Substitutions in an antibody Fv modelled against a Halolamina DUF4160 protein

The target is a DUF4160 domain-containing protein from Halolamina.

Target sequence: MATKQSQSDSRVGEFSINTQLHGHADGPEHVHVEISPVDRQTHMAIVAAGVDGRYSFDFRYTNGTVDVQKAYAEGMREPIDELPNWMDCVRERVENEMGA

Starting Fv, numbered sequentially along its heavy (H:) and light (L:) chains: VH: DVQLQESGPSLVKPSQTLSLTCSVTGDSITSGVWSWIRKFPGNRLEYMGYVDYEGNTYYNPSLKSRISITRDTSKNQYYLDLNSVTTEDTATYYCANRYQLYWGQGTLVTVSA VL: DIVLTQSPATLSVTPGNSVSLSCRASQSAVHFFHWYQQKSHESPRLLIKYALIRASGIPSRFSGSGSGTDFTLSINSVETEDFGMYFCQQEKDPPYTFGGGTKLEIK

Folding the sequences together gives this model.
Amino acid sequence: MATKQSQSDSRVGEFSINTQLHGHADGPEHVHVEISPVDRQTHMAIVAAGVDGRYSFDFRYTNGTVDVQKAYAEGMREPIDELPNWMDCVRERVENEMGA
Amino acid sequence: DVQLQESGPSLVKPSQTLSLTCSVTGDSITSGVWSWIRKFPGNRLEYMGYVDYEGNTYYNPSLKSRISITRDTSKNQYYLDLNSVTTEDTATYYCANRYQLYWGQGTLVTVSA
Amino acid sequence: DIVLTQSPATLSVTPGNSVSLSCRASQSAVHFFHWYQQKSHESPRLLIKYALIRASGIPSRFSGSGSGTDFTLSINSVETEDFGMYFCQQEKDPPYTFGGGTKLEIK
Repeated sequence: MATKQSQSDSRVGEFSINTQLHGHADGPEHVHVEISPVDRQTHMAIVAAGVDGRYSFDFRYTNGTVDVQKAYAEGMREPIDELPNWMDCVRERVENEMGA
Repeated sequence: DVQLQESGPSLVKPSQTLSLTCSVTGDSITSGVWSWIRKFPGNRLEYMGYVDYEGNTYYNPSLKSRISITRDTSKNQYYLDLNSVTTEDTATYYCANRYQLYWGQGTLVTVSA
Repeated sequence: DIVLTQSPATLSVTPGNSVSLSCRASQSAVHFFHWYQQKSHESPRLLIKYALIRASGIPSRFSGSGSGTDFTLSINSVETEDFGMYFCQQEKDPPYTFGGGTKLEIK
């Protein structure tokens, strides 16, 4: 039985952003983001924020919005309850990448 | 393009300090986090530690404070010192960028009388 | 410590067939998990980062799946250059650890 396996790989997005140019004066200047499907409904974003470390969040994309399901920071065992405020501009840019 | 190159002695006697240098070209070491990783005979890999862009370090507890990772930003190099080596420290030593996951070529260090 | 257990230890495959390599973590690594290929006398080559993202320059026949504790590397239509060792790594919690490896050999 042949199964279709790699169609989601072609939809990986990535971008870099300076959060200070998006209203977050104390935010990281060099953030690199990579987006990948996890399954049919869920995607992940890997957010490398330099000295502020790395984060990941799982999200669903519906009706043009990114709905964060769970989020993690590297080095912390449990899910984090809230993403840093500067992540707002990252989520907005992820919404734009998903709509393209 | 970023390149990492390990250098140092290939033979070290037991009880001495193993000292290695990683030379980085194509990027500044002040803009990244830089690791040392070693591979023992028999294909077991061990993450040894890192130095971050502020000069802060992480060391694997398995090395029992024998390890020191330092850097010289003017030379764009970072260093591994492993004190009081034994034959069990014989391994191939790699430098690597922690977040971008680039590895150097590796250098075999043999600890032998 | 998060212990990574790779299976099988050795996997023999005829070129053209597909295989899956397993790595299980004793505690959740979430997505902070990578796959490497290492051929004799070479440094490790990153294949898949963050469990799911193929590294630049890696052929599309390689793919990763899983999150949490069960991770799989899939190779569709194995080619002769794919022979070698495969290692998994977690970077979720220190101490950061590697699996013991799977040797992929041509049948």

All structures and effects come from comparing computer predictions of the complex, and none is measured.

The first mutant carries aspartate in place of L:His31, in CDR-L1, and is expected to be a much weaker binder than the starting design, which serves as the template. The histidine lies against target Met44 and hydrogen-bonds to target Asp58. The mutant has no reliable modelled pose, but a carboxylate here would probably repel Asp58. The template keeps histidine.

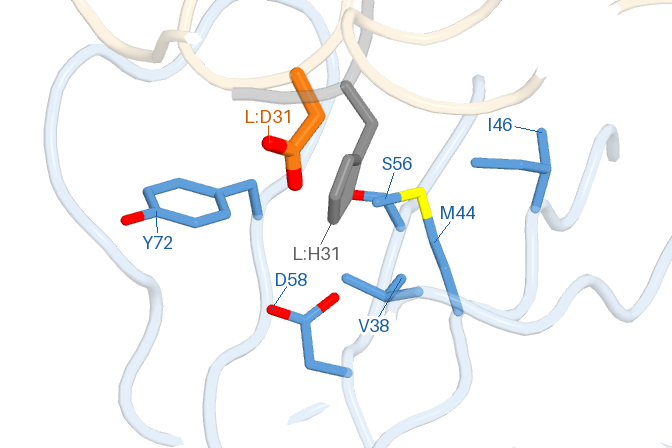
Aspartate (orange) in place of L:His31 (gray), with target residues in blue, including Met44, Ser56 and Asp58. The close-ups each come from a single predicted structure, whose polar contacts are dashed; only those that persist from model to model count as bonds in the text.

Tryptophan in place of H:Arg98, in CDR-H3, is predicted to be deleterious. The arginine forms a salt bridge with target Glu74, although it also sits near the like charge of target Arg54. The mutant cannot be placed with confidence. Tryptophan would remove both attraction and repulsion while adding bulk, so the salt bridge may be worth more than the repulsion costs. Arginine stays.

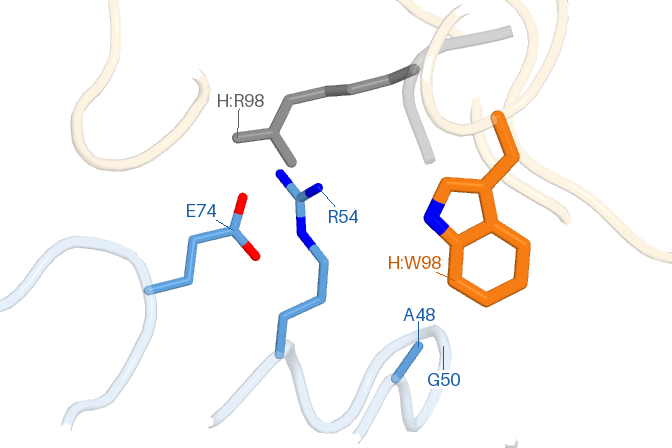
Tryptophan in place of H:Arg98, with target Arg54 and Glu74.

With isoleucine in place of L:Tyr50, in CDR-L2, the modelled interaction gets much weaker. The tyrosine rests on target Ile46 and Arg54 and also hydrogen-bonds to Arg54. No dependable pose emerges for the mutant. Isoleucine is hydrophobic but has neither the flat ring nor the hydroxyl, which likely suit the arginine, and it is not retained.

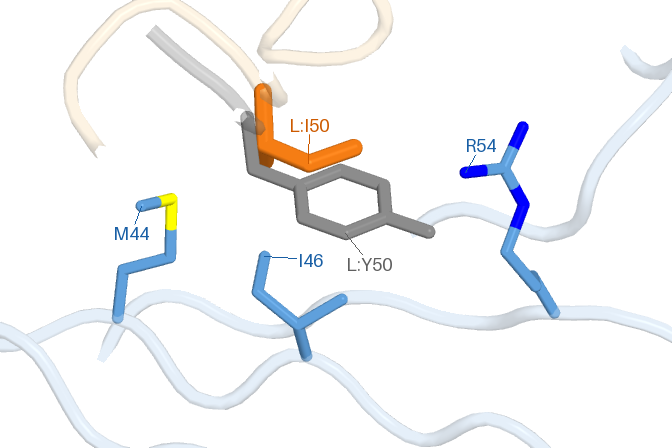
Isoleucine in place of L:Tyr50, with target Met44, Ile46 and Arg54.

A mutant with methionine in place of L:Phe32, in CDR-L1, scores below the template. The phenylalanine packs against target Glu74, whereas the mutant's position on the target is uncertain. A flexible nonpolar chain may be an incomplete replacement for a broad, rigid ring. The template is unchanged.

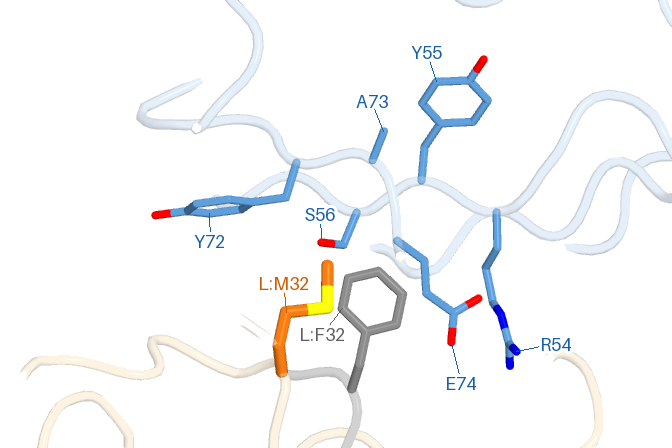
Methionine in place of L:Phe32, with target Arg54, Tyr72 and Glu74.

Glutamine in place of the same L:Phe32 makes predicted binding much weaker. Again the prediction does not settle on a pose. Glutamine gives up the ring that meets target Glu74 and brings a polar amide that may find no partner, so phenylalanine remains.

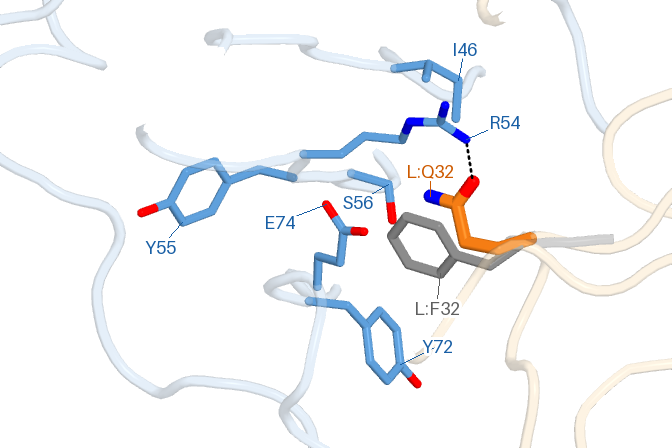
Glutamine in place of L:Phe32, with target Arg54, Tyr55 and Glu74.

Arginine in place of L:His31 is predicted to be beneficial. It keeps the contact with target Met44, reaches target Ser56 and Tyr72, and replaces the hydrogen bond to target Asp58 with a salt bridge. Together with the aspartate result, this suggests that a positive charge suits the site.

The pose also shifts, so the gain may not be purely local. H:Tyr99 now meets target Ala48 and L:Phe32 meets target Ala73, while packing is lost between H:Tyr53 and target Val51, L:Leu52 and target Val38, and L:Ile53 and target Glu34. This mutant becomes the template.

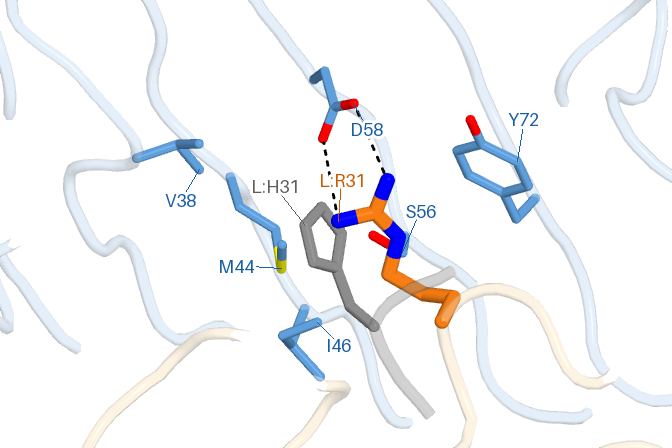
Arginine in place of L:His31, with target Met44, Ser56, Asp58 and Tyr72.

On the new template, leucine in place of L:Phe32 is predicted to be strongly deleterious. The ring here is surrounded by target Arg54, Tyr55, Tyr72, Ala73 and Glu74, and the mutant yields no trustworthy pose. Hydrophobicity alone seems insufficient, perhaps because a shorter, branched side chain cannot span this surface. The substitution is dropped.

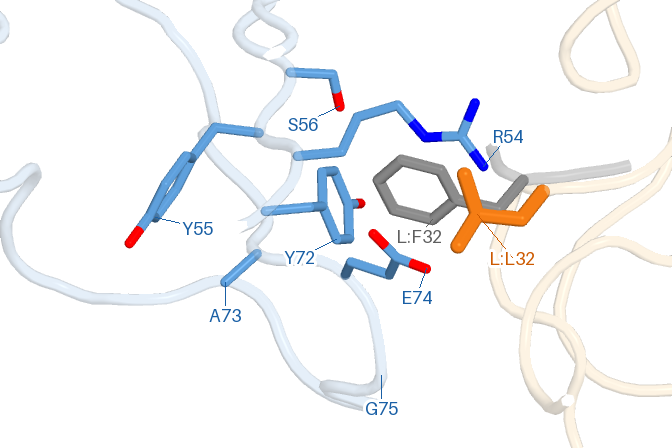
Leucine in place of L:Phe32, with target Arg54, Tyr55, Tyr72, Ala73 and Glu74.

Proline in place of L:Asp93, in CDR-L3, scores far below the template. The aspartate only grazes target Gly75 in this model, and the mutant's placement is unresolved, so direct contacts do not explain the loss. Proline may distort the loop, and it rules out the salt bridge to target Arg77 seen in the starting design. Aspartate is kept.

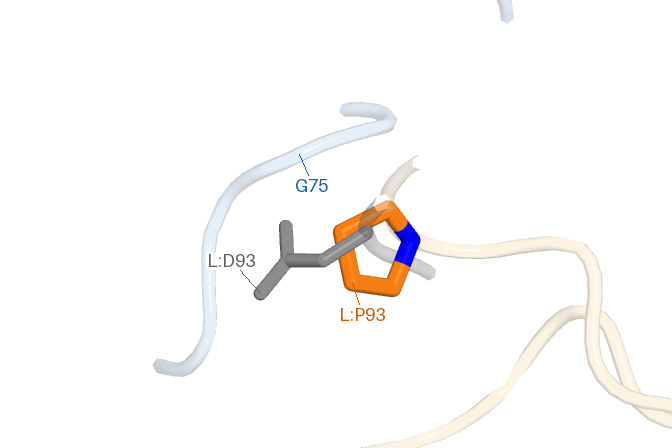
Proline in place of L:Asp93, with target Gly75.

With leucine in place of H:Tyr53, in CDR-H2, the Fv is expected to be a stronger binder. Leucine packs against target His30 and Gly50 just as tyrosine does, and the only other change is a loss of packing between L:Tyr50 and target Arg54. A smaller nonpolar group may fit more easily, but the contacts offer no clear reason. Leucine joins L:Arg31 in the template.

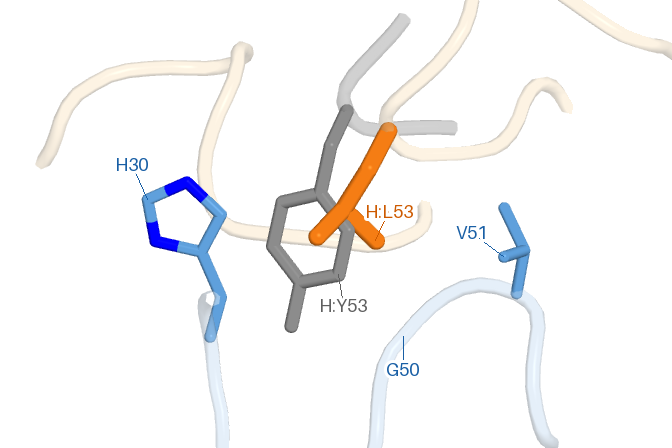
Leucine in place of H:Tyr53, with target His30, Gly50 and Val51.

The modelled interaction gets stronger with asparagine in place of L:Lys92, in CDR-L3. The lysine makes a main-chain hydrogen bond with target Gly75 and another bond to the backbone of target Met76. Asparagine preserves these, packs against Gly75 and adds a hydrogen bond to its backbone. Nearby, L:Ser28 and L:Val30 come to rest on target Arg77, and the serine bonds to that residue's backbone. A short, neutral amide plausibly fits this target loop better than a long cation near Arg77. The substitution is carried forward.

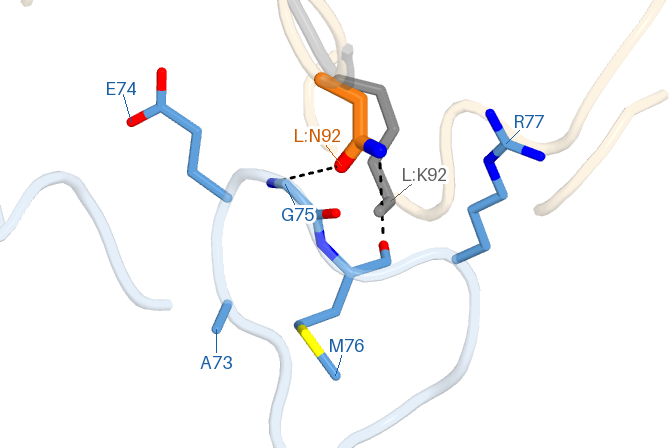
Asparagine in place of L:Lys92, with target Gly75, Met76 and Arg77.

Predicted binding is much weaker with arginine in place of L:Tyr50. In the current template the tyrosine again lies on target Ile46 and Arg54, hydrogen-bonding to the latter, while the mutant has no well-defined pose. Charge repulsion from Arg54 is likely, but since isoleucine also fares badly, losing the tyrosine may itself be the main cost. The template keeps tyrosine.

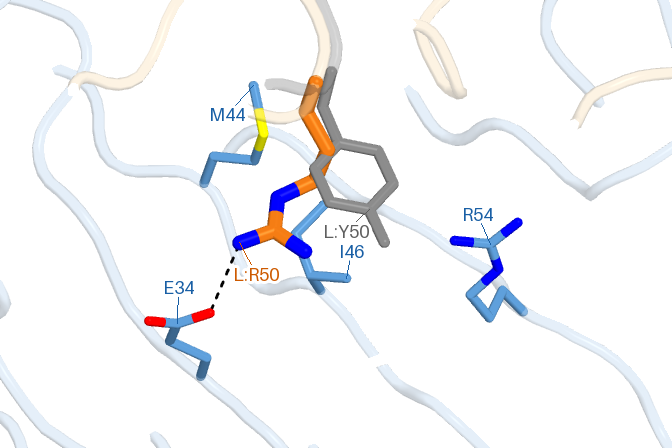
Arginine in place of L:Tyr50, with target Glu34, Ile46 and Arg54.

Proline in place of L:Ser56, in CDR-L2, is predicted to be neutral. The serine just brushes target Ser8, and proline makes no lasting contact. H:Leu53 also loses its packing on target His30, with no evident cost. Position L:56 appears peripheral, and the template stays as it is.

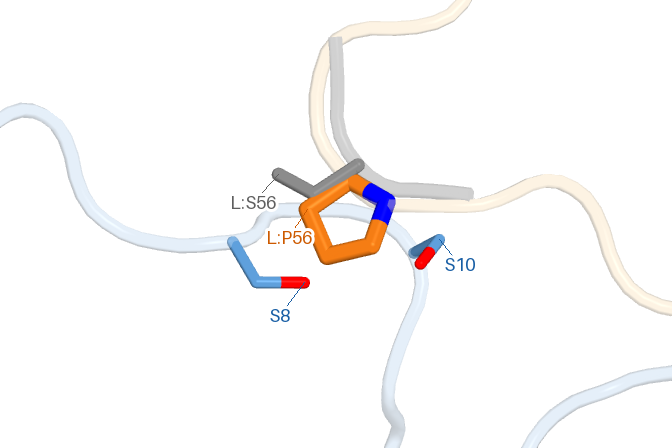
Proline in place of L:Ser56, with target Ser8 and Ser10.

A mutant with serine in place of H:Glu54, in CDR-H2, scores about level with the template. Glutamate leans on target Val51, which the shorter serine hardly reaches. Neither that packing nor the negative charge seems to matter much, and the substitution is not adopted.

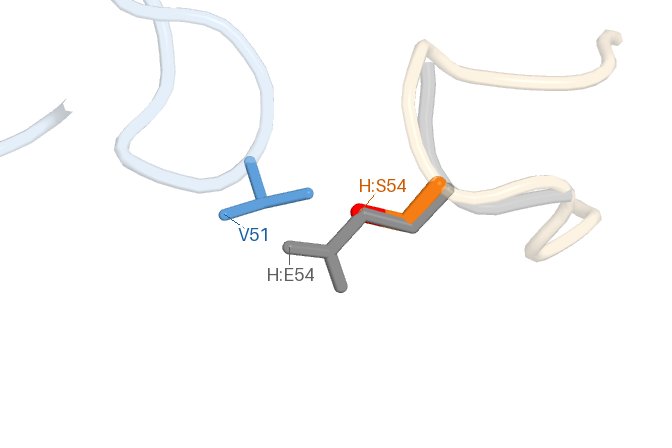
Serine in place of H:Glu54, with target Val51.

Valine in place of L:Ala29, in CDR-L1, leaves predicted binding essentially unchanged. Neither residue touches the target consistently. Around them, L:Ser28 gains a backbone hydrogen bond to target Arg77 and L:Val30 meets target Glu78, while L:Phe32 loses contact with target Tyr55. These adjustments may offset one another. Alanine remains.

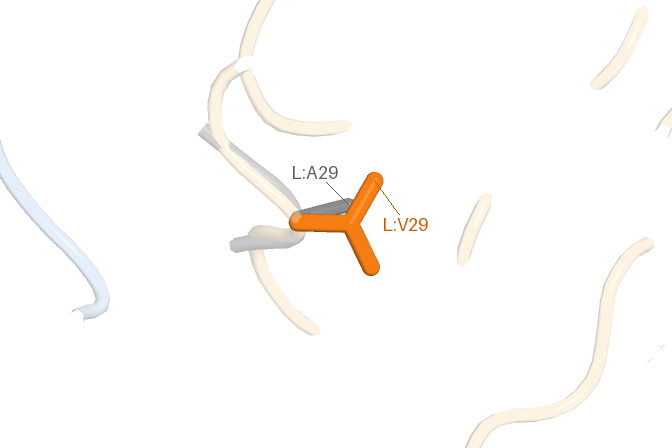
Valine in place of L:Ala29, with no target residue near enough to be drawn.

With lysine in place of L:Phe32, the mutant is expected to be a far weaker binder. It cannot be positioned reliably on the target. Although lysine could in principle pair with target Glu74, it would also approach target Arg54, and it lacks the ring that covers target Tyr55, Tyr72 and Ala73. Phenylalanine is retained.

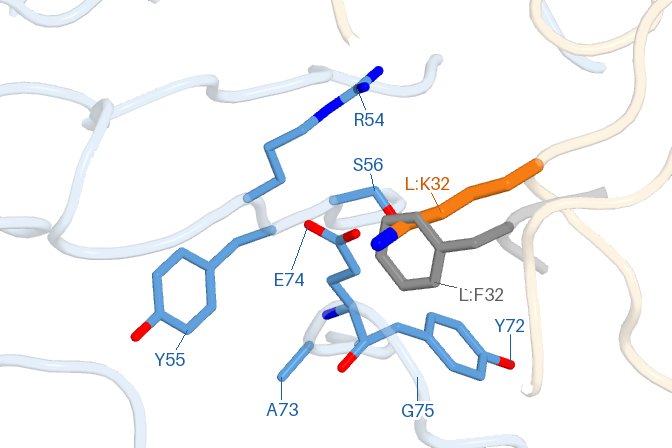
Lysine in place of L:Phe32, with target Arg54, Tyr72 and Glu74.

Glycine in place of L:Asn92 is predicted to be deleterious. The main-chain hydrogen bond with target Gly75 survives, but the other bonds to Gly75 and Met76 disappear, along with the packing on Gly75. Elsewhere, L:Arg31 switches its hydrogen bond from target Ser56 to Tyr72, L:Ser28 gives way to L:Asp93 in packing on target Arg77, L:Tyr50 meets target Met44, and H:Leu53 leaves target His30. The asparagine side chain therefore appears to contribute directly, though glycine may also loosen the loop. Asparagine stays.

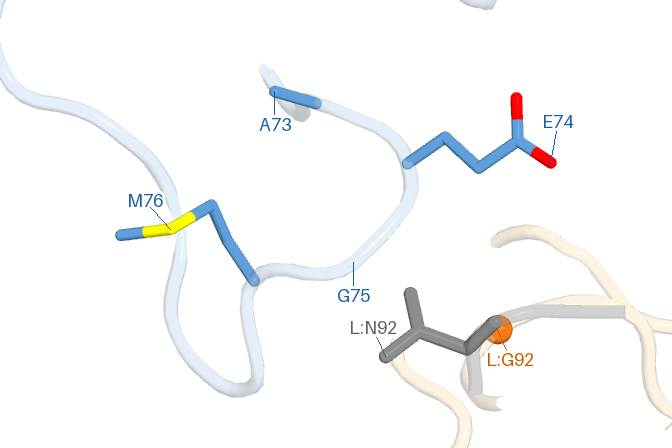
Glycine in place of L:Asn92, with target Glu74, Gly75 and Met76.

The modelled interaction is about the same with aspartate in place of L:Glu91, in CDR-L3. Both acids form a salt bridge with target Arg54, and the shorter one exchanges packing on that residue for a backbone hydrogen bond. The charge pair probably matters more than side-chain length. The template keeps glutamate.

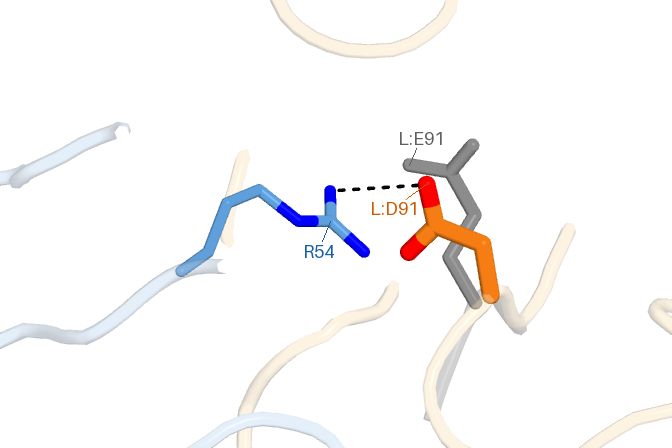
Aspartate in place of L:Glu91, with target Arg54.

Alanine in place of L:Phe32 scores far below the template. The methyl group maintains none of the ring's contacts with target Arg54, Tyr55 and Tyr72 through Glu74. In addition, L:Glu91 stops packing on Arg54 and L:Leu52 leaves target Met44, while L:Tyr50 gains Met44 and L:Arg31 moves its hydrogen bond from target Ser56 to Tyr72. The ring seems both to fill this site and to steady its neighbours, and the substitution is discarded.

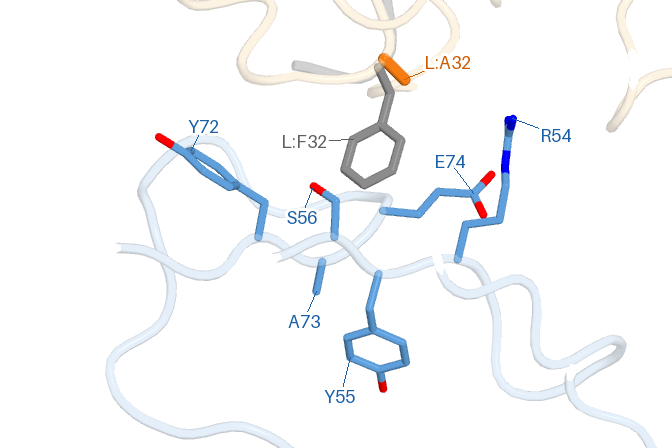
Alanine in place of L:Phe32, with target Arg54, Tyr55, Tyr72, Ala73 and Glu74.

The best design overall combines arginine in place of L:His31, leucine in place of H:Tyr53 and asparagine in place of L:Lys92. It is expected to be a much stronger binder than the starting Fv, and its interface is predicted with confidence.

Final sequence: VH: DVQLQESGPSLVKPSQTLSLTCSVTGDSITSGVWSWIRKFPGNRLEYMGYVDLEGNTYYNPSLKSRISITRDTSKNQYYLDLNSVTTEDTATYYCANRYQLYWGQGTLVTVSA VL: DIVLTQSPATLSVTPGNSVSLSCRASQSAVRFFHWYQQKSHESPRLLIKYALIRASGIPSRFSGSGSGTDFTLSINSVETEDFGMYFCQQENDPPYTFGGGTKLEIK

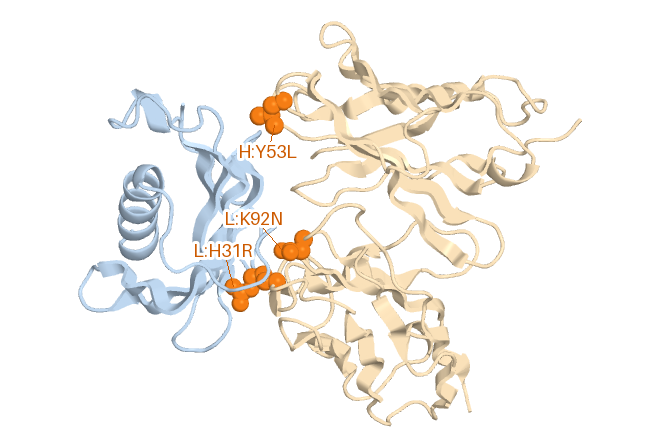
The final complex, with the target in pale blue, the Fv in pale orange and the side chains that differ from the start as orange spheres.

Against this target, the predictions favor an interface carried mainly by the light chain, with aromatic residues on either side of its central contacts to target Arg54. L:32 calls for phenylalanine against target Arg54, Tyr55 and Tyr72 through Glu74, since every non-aromatic replacement tried weakens predicted binding. L:50 favors tyrosine, which covers target Ile46 and hydrogen-bonds to Arg54. Around these rings, the preferred charges complement the target's: arginine at L:31 for Asp58, arginine at H:98 for Glu74, and either acid at L:91 for Arg54.

At the target's loops, the models prefer asparagine at L:92 to bond with the backbone of Gly75 and Met76, and leucine over tyrosine at H:53 beside His30 and Gly50. L:Asp93, which pairs with target Arg77 in the final model, is best kept. L:29, L:56 and H:54 tolerate the substitutions tried without gaining from them. The predictions argue against losing either aromatic ring, placing an acid at L:31 or tryptophan at H:98, and putting glycine at L:92 or proline at L:93.